# An antibody Fv against a DUF4031 domain-containing protein

The target is a DUF4031 domain-containing protein from Actinomycetes.

Target sequence: MTVYVDNARIPARVGRHATTWSHLFADTQDELHAFAARLGLRRSWFQDPVKIGKPFKARPGSRAAENWHYDVTESKRAQAVRLGAVEVSWRDAVAIINARYQAGQGAESEMEKQA

Starting Fv, with VH and VL each numbered sequentially: VH: DVQLQESGPSLVKPSQTLSLTCSVTGDSINNYAWSWIRKFPGNRLEYMGYVDFLGSTYYNPSLKSRISITRDTSKNQYYLDLNSVTTEDTATYYCANINLNYWGQGTLVTVSA VL: DIVLTQSPATLSVTPGNSVSLSCRASQSIYSLLHWYQQKSHESPRLLIKYASELVSGIPSRFSGSGSGTDFTLSINSVETEDFGMYFCQQRLRPLSTFGGGTKLEIK

In silico complex, binder last:
């Protein structure tokens, strides 16, 4: 439903240029991948905490596993916003992901009851 | 500096299609997503829908059977078509970017027999 | 979907006094709320973004507060140019919604 970009702006270099990284994320991975493709981001740039650890991979099903995203430079962040990504503070990003994680925990419990 | 201007008829008869044009200057429409908003006589605002830079459209569910938003990148314009209008569609129509920080001046469209 | 309820519908004030306008969301929208002013015969003007961030060029007598579901726009020492309509808008979803508006008028 919704794609978000935070305001982390972590200092970084891309080639010889100083820039910042912010995080592009969404309500679902499918929405994120579709939007990222429209931005011209490569699928291989996707950051999946279960598959990519720094320093450690997140355990599947954990809250940390929900931190999947693309990193965007300031230029790509601005493009994402112009194209409809919702700007969020870092604190709101954490709250949104927490709420999604907790909703998933409830859905798993309901499926177990029905099985 | 992005500037927007609505144009089109000010009077439309019931059952016809309301068609408006938004002309954009100062930047390419390919760099933004674009919205239509309307304000009813009672000062209520309604977000009608938007078109993204690739031409994909997203409509208010209350309008989606009647609304079409299109664009022409060669003219740097985007358009609103609202089908089967009634007097309830009388409003001031605005074009704006999706972030709503650039707005046109608005155009009053009256639907009357 | 997300409903924004603005109150009061009309607020009468003598210039120089301070006022607060309310916007309440039907579900949490975090801090993803914008405030707009619309004067007669003008297009809406963005005043506050993300609940509390004053837009460049907007007088400092305007301020915003709130998060989650309850939001407030405050105007310290209302001036005659402040009369008009005020709208809140949620930004949690790109297909946005507006509140019903508050009319600020001279007492």
């Amino acid at each position: 439903m919704t794609v978000y970009v935070d305001n982390a702006r972590i200092p970084a270099r891309v080639g010889r240029h100083a820039t910042t990284w912010s995080h592009l994320f969404a309500d679902t991975q499918d929405e994120l991948h579709a939007f990222a493709a429209r931005l011209g981001l490569r699928r291989s740039w996707f950051q999946d905490p279960v598959k990519i650890g720094k320093p450690f991979k997140a355990r599947p099903g954990s809250r940390a596993a929900e931190n999947w995203h693309y990193d965007v430079t300031e230029s790509k962040r601005a493009q994402a916003v112009r194209l409809g990504a919702v700007e969020v503070s870092w604190r709101d990003a954490v709250a949104i992901i927490n709420a999604r994680y907790q909703a998933g925990q409830g859905a798993e419990s309901e499926m177990e009851k029905q099985a | 500096d992005v500037q927007l201007q609505e144009s089109g008829p000010s009077l439309v008869k019931p059952s016809q299609t309301l068609s408006l044009t938004c002309s954009v200057t100062g930047d390419s429409i390919n760099n933004y997503a674009w919205s239509w908003i309307r304000k009813f006589p009672g000062n209520r605002l309604e977000y009608m829908g938007y078109v993204d830079f690739l031409g994909s459209t997203y409509y208010n569910p209350s309008l989606k059977s009647r609304i079409s938003i299109t664009r022409d990148t060669s003219k740097n314009q985007y358009y609103l078509d609202l089908n089967s209008v009634t007097t309830e569609d009388t409003a001031t129509y605005y074009c704006a970017n999706i972030n709503l920080n650039y707005w046109g001046q608005g155009t009053l469209v009256t639907v009357s027999a | 979907d997300i409903v924004l309820t603005q109150s009061p519908a009309t607020l009468s004030v003598t210039p120089g006094n301070s006022v607060s306008l309310s916007c309440r969301a039907s579900q949490s929208i975090y801090s993803l709320l914008h405030w707009y002013q619309q004067k007669s015969h003008e297009s809406p003007r963005l005043l506050i973004k993300y609940a509390s961030e004053l837009v460049s060029g907007i007088p400092s007598r305007f301020s915003g507060s709130g998060s989650g579901t309850d939001f407030t726009l405050s105007i310290n020492s209302v001036e005659t140019e402040d009369f008009g309509m005020y709208f809140c808008q949620q930004r949690l979803r790109p297909l946005s919604t507006f509140g019903g508006g508050t009319k600020l008028e001279i007492k």

Every structure and binding effect described here is predicted by computation, not measured.

## The light-chain loops

The first mutant combines VL R91M and P94W, and it badly underperforms the starting design in silico. In CDR-L3, R91 only grazes target V86, while P94 rests against target T2. The mutant cannot be placed reliably, so its contacts are unknown. Trading a loop-stiffening proline for a bulky indole could distort the loop, though losing the arginine may matter as much.

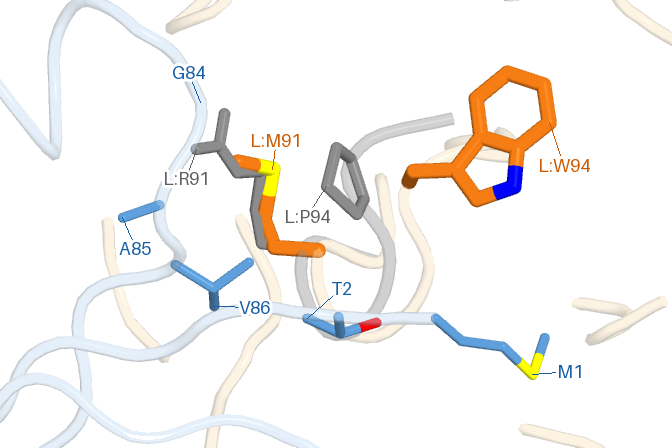
VL R91M and P94W overlaid on the starting pose, with old side chains gray, new ones orange, and target M1, T2, G84, A85 and V86 blue. These views use one predicted model apiece and draw its polar contacts as dashes; some don't hold up in repeat predictions, and the text doesn't count them.

With VL S31P and Y50L, predicted affinity falls steeply. S31, in CDR-L1, makes a backbone hydrogen bond to target D92; proline, which has no amide hydrogen, merely lies against that residue. Y50, in CDR-L2, both covers and hydrogen-bonds target E87, which leucine hardly reaches. VL R93 gains bonds to target T2 and D27, apparently too little compensation.

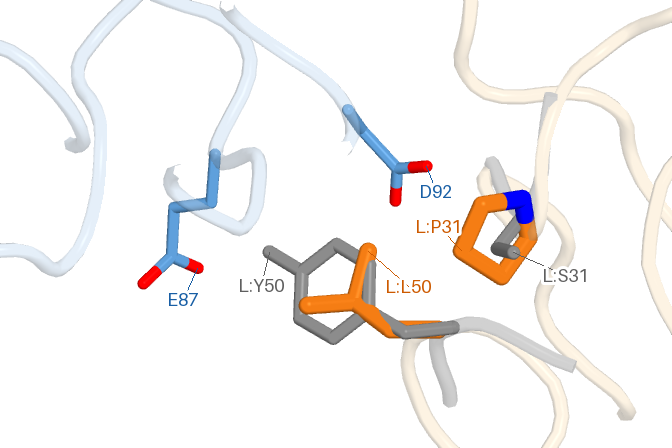
VL S31P and Y50L beside target D92 and E87.

VL S96A outperforms the starting design in silico and becomes the running best. Neither side chain at this CDR-L3 position keeps steady contact with the target, but the neighbors change. VL R91 now hydrogen-bonds the backbone of target G84, and VL R93 gains a hydrogen bond to target Y4 and a salt bridge to target D27. The effect is presumably indirect, with alanine letting the loop present its arginines better.

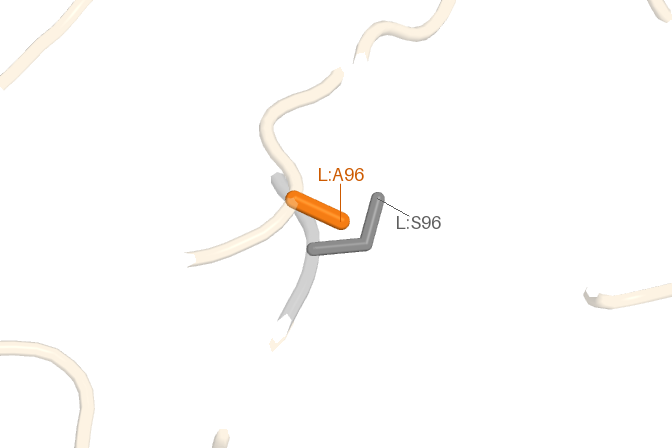
VL S96A, with no target residue near enough to be drawn.

Next come VL Y30R and L32R, and predicted affinity falls far below the running best. Y30 lies along a target helix, against D92, A95 and I96, and L32 meets the strand residues V86 and V88. No trustworthy pose emerges for the mutant. These surfaces are mostly nonpolar, so burying charges there is probably costly.

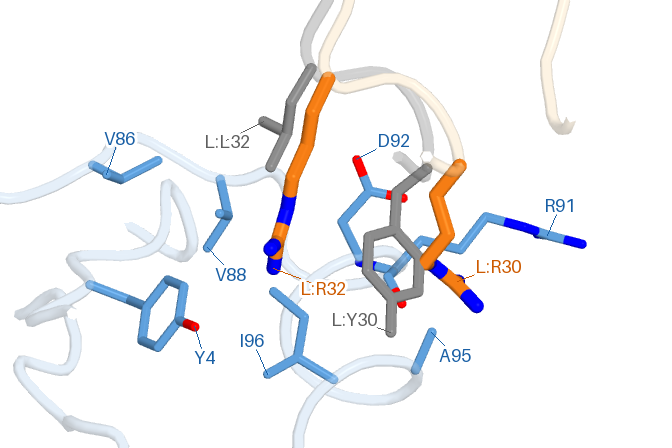
VL Y30R and L32R overlaid on the running best's pose, near target V86, V88, D92, A95 and I96.

The mutant carrying VL Y50Q and R91W underperforms by a wide margin in silico. It removes both the tyrosine that engages target E87 and the arginine that bonds to the target G84 backbone. Its placement is too uncertain to show what takes over, and either loss could be responsible.

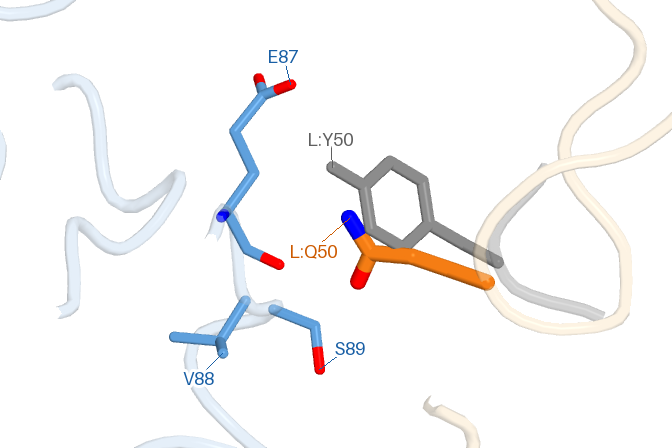
VL Y50Q overlaid on the running best's pose, near target E87, V88 and S89.

## The target helices at R82 and D92

Predicted affinity falls with VH Y32M alone. Tyrosine and methionine at this CDR-H1 position both rest against target R82, and VL R91 even adds contact with target V86, so the contacts do not explain the decline. A flat aromatic ring may simply support an arginine better than a flexible thioether does.

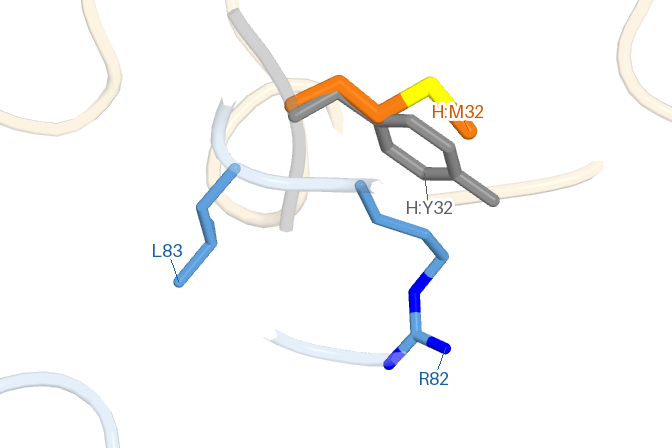
VH Y32M next to target R82 and L83.

Pairing VL Y30R with Y50F gives a mutant that underperforms heavily in silico. R30 still meets target D92 and A95 but misses I96, and F50 stays against target E87 without the hydroxyl needed to hydrogen-bond it. Elsewhere, VL L32 leaves target V86, and VL L92 and R93 lose their hydrogen bonds to target T2 and Y4. Despite a new bond from VL R91 to the target A85 backbone, the light chain's grip seems to loosen broadly.

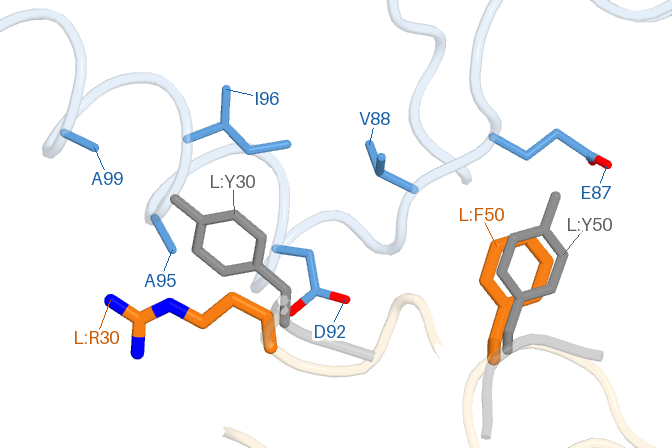
VL Y30R and Y50F with target E87, D92, A95 and I96.

## Around target R38 and E87

When VH F53N is combined with VL L32V, predicted affinity rises, and both replacements join the running best. F53, in CDR-H2, lies against target F35, R38 and L83; asparagine gives up F35, keeps L83 and hydrogen-bonds R38. VH D52 also closes on R38, restoring a salt bridge seen in the starting design, and VH I98 settles against target G84. V32 only brushes target V86 and V88. A better polar setting for R38 is a plausible explanation, but the two replacements cannot be separated.

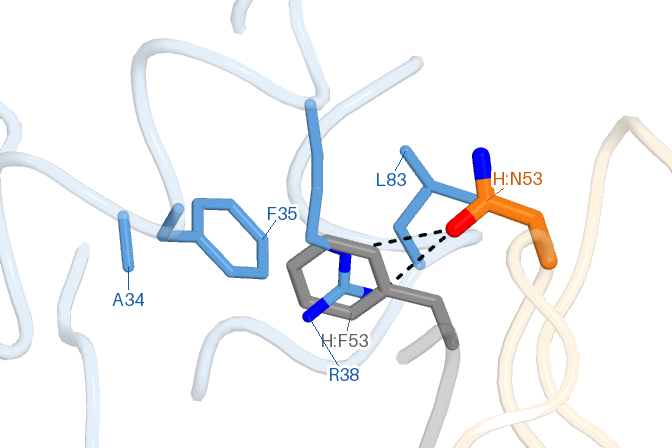
VH F53N among target A34, F35, R38 and L83.

VH N99E together with VL Y50H outperforms the running best in silico, and both are carried forward. N99, in CDR-H3, hydrogen-bonds the backbone of target V81, whereas glutamate leans on V81 and brings its charge near target E87. H50 stays against E87 but lacks the tyrosine's hydrogen bond to its backbone. Lost hydrogen bonds and neighboring like charges would ordinarily count against a design, so the contacts leave this gain unexplained.

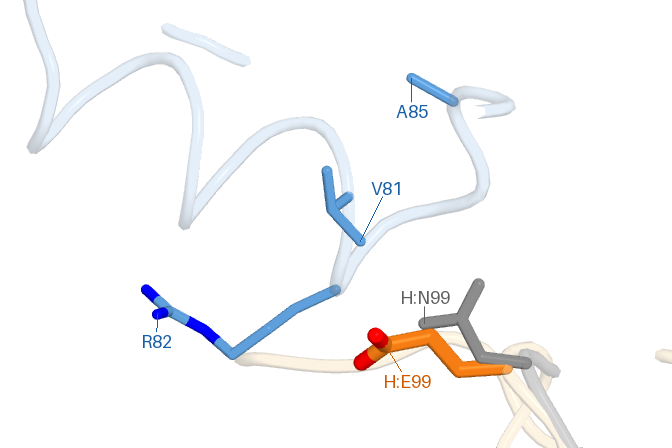
VH N99E near target V81, R82 and A85.

VH N53Y and L54M bring a sharp fall in predicted affinity. N53 supplies a hydrogen bond to target R38, and L54 rests against the same arginine. The mutant has no dependable pose. Crowding around R38 is possible, but phenylalanine fits at position 53 in the starting design, so size alone is an incomplete explanation.

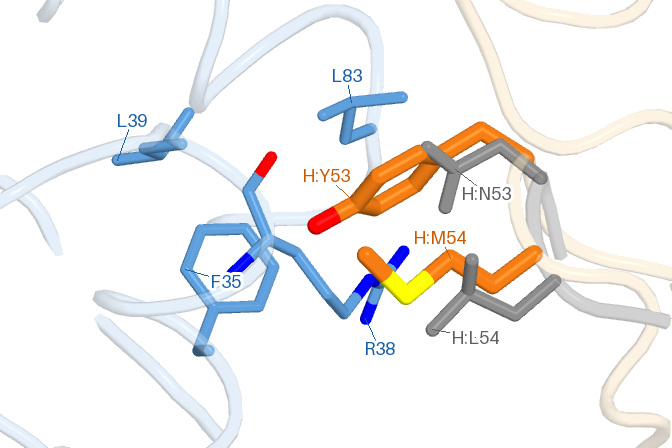
VH N53Y and L54M overlaid on the running best's pose, near target F35, R38, L39 and L83.

With VH I98V, predicted affinity is essentially unchanged, and the running best keeps its isoleucine. I98 sits against target G84, while the shorter valine only skims target V81 through G84. The extra carbon appears to contribute little.

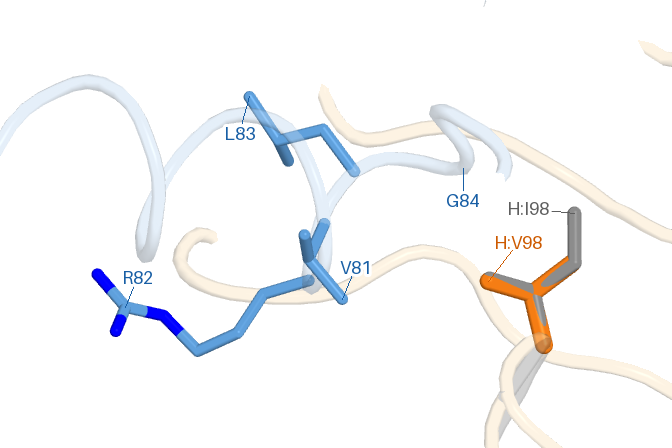
VH I98V facing target V81, R82, L83 and G84.

The mutant with VH L54D and VL R93Q greatly underperforms in silico. L54 gives target R38 a nonpolar surface, and R93 bonds to target Y4 and D27. Aspartate might in principle pair with R38, but no reliable pose is found to show it. Glutamine cannot form the salt bridge to D27, so both chains may lose a foothold.

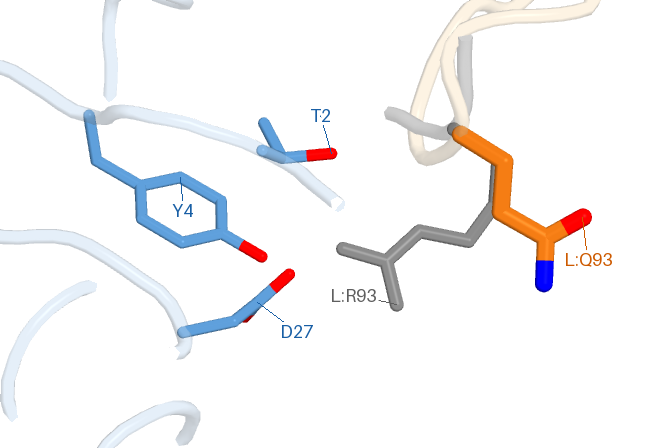
VL R93Q overlaid on the running best's pose, near target T2, Y4 and D27.

For VH L54Y with VL H50R, predicted affinity falls a long way. Locally both look reasonable: Y54 still lies against target R38, and R50 keeps contact with target E87 while adding a salt bridge. However, the Fv shifts on the target, and VH N53 loses its hydrogen bond to R38. The longer side chains may displace the interface at a cost that the new ion pair does not repay.

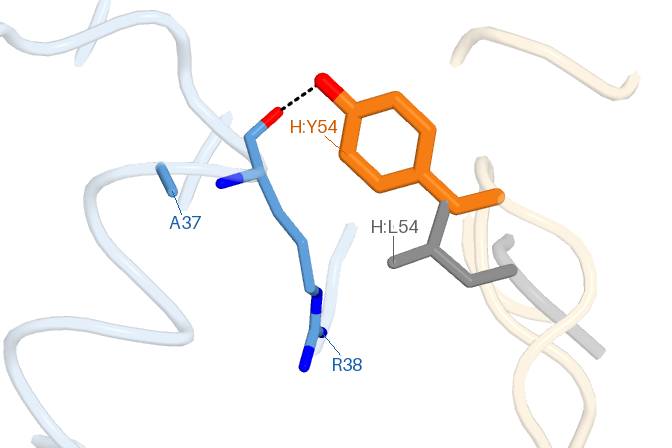
VH L54Y beside target A37 and R38.

## Across both chains, from target R38 to I96

VH L54D, now paired with VL S31R, underperforms severely in silico. The residues replaced are the leucine against target R38 and the serine whose backbone bonds to target D92. Each newcomer is opposite in charge to that target neighbor, yet the model finds no convincing arrangement. Complementary charge seems insufficient without the right reach and geometry.

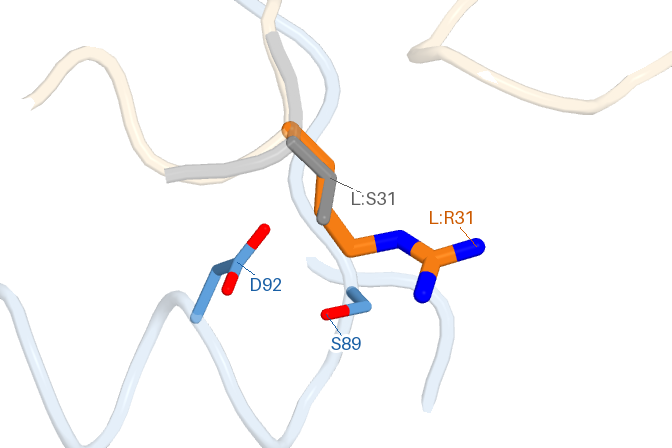
VL S31R overlaid on the running best's pose, near target S89 and D92.

VH E99D performs on a par with the running best in silico, and glutamate stays. Aspartate loses the contact with target V81 while keeping a negative charge near target E87. That suggests the V81 contact is dispensable; it does not test whether the charge helps.

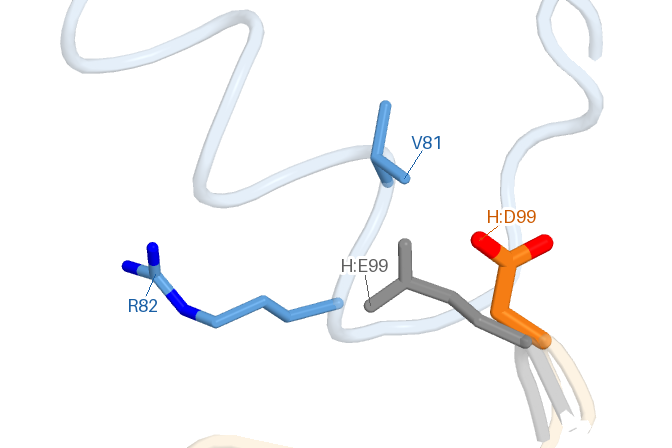
VH E99D near target V81 and R82.

Combining VH N31S and VL Y30R makes predicted affinity fall markedly. VH N31 scarcely contacts target R82 and L83, and serine gains a backbone hydrogen bond to R82. VL R30 again keeps target D92 and A95 but loses I96. Since every mutant containing Y30R does poorly, it is the likelier cause, although it is never tested alone.

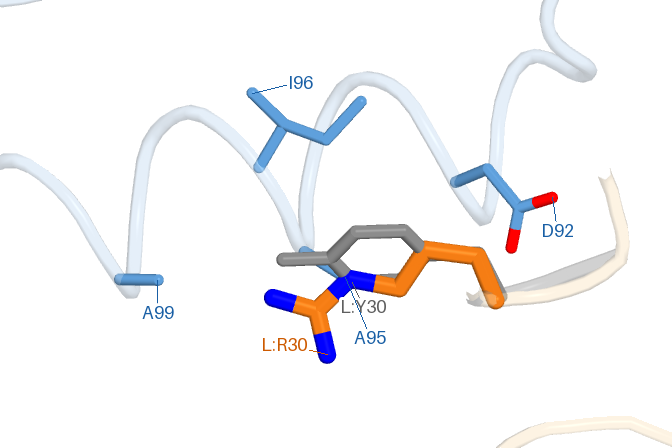
VL Y30R against target D92, A95, I96 and A99.

VH N53M with VL Y30E drastically underperforms in silico, and its pose is unresolved. Methionine cannot reproduce the asparagine's hydrogen bond to target R38. Glutamate removes the ring that covers target A95 and I96 and could put an acid beside target D92. Either could account for the result.

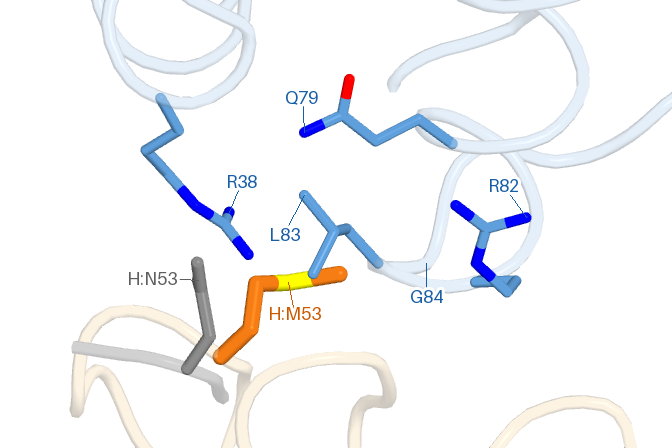
VH N53M overlaid on the running best's pose, near target R38, Q79, R82, L83 and G84.

## The complete interface

The best design overall carries VH F53N and N99E with VL L32V, Y50H and S96A. It far outperforms the starting design in silico, and its interface is modelled with confidence.

Final sequence: VH: DVQLQESGPSLVKPSQTLSLTCSVTGDSINNYAWSWIRKFPGNRLEYMGYVDNLGSTYYNPSLKSRISITRDTSKNQYYLDLNSVTTEDTATYYCANIELNYWGQGTLVTVSA VL: DIVLTQSPATLSVTPGNSVSLSCRASQSIYSVLHWYQQKSHESPRLLIKHASELVSGIPSRFSGSGSGTDFTLSINSVETEDFGMYFCQQRLRPLATFGGGTKLEIK

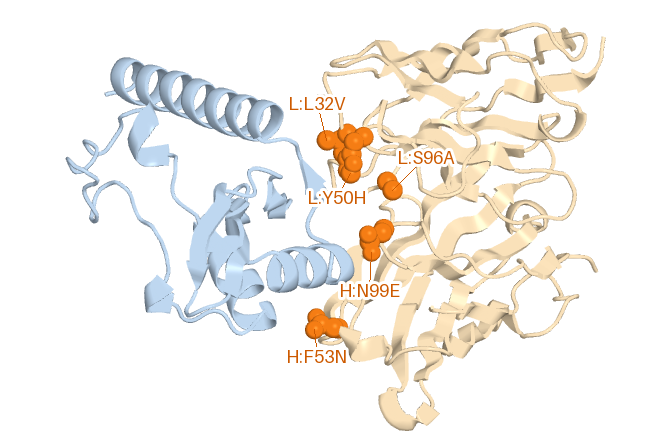
The final complex, with the target pale blue, the Fv pale orange, and side chains that differ from the start as orange spheres.

On the heavy chain, the predictions favor surrounding target R38 with an acid at VH 52, a compact hydrogen-bonding side chain at VH 53 and leucine at VH 54. At target R82 they prefer tyrosine to methionine at VH 32, next to the backbone hydrogen bond from VH A33. CDR-H3 is more forgiving, accepting isoleucine or valine at VH 98 and either acid at VH 99.

On the light chain, they favor an aromatic ring at VL 30 over target A95 and I96, a backbone at VL 31 free to bond to target D92, a small nonpolar residue at VL 32, and histidine or tyrosine at VL 50 against target E87. CDR-L3 does best with arginine at VL 91 for the target G84 backbone, arginine at VL 93 for target Y4 and D27, proline at VL 94 by the target's N terminus, and alanine at VL 96.

The predictions argue against putting charges on the nonpolar patches facing VL 30 and 32, giving up the CDR-L3 arginines, or replacing VH L54. They also give no support to adding a charge simply because its opposite lies nearby. These cautions come from paired replacements, so they are firmer for the combinations than for any single residue.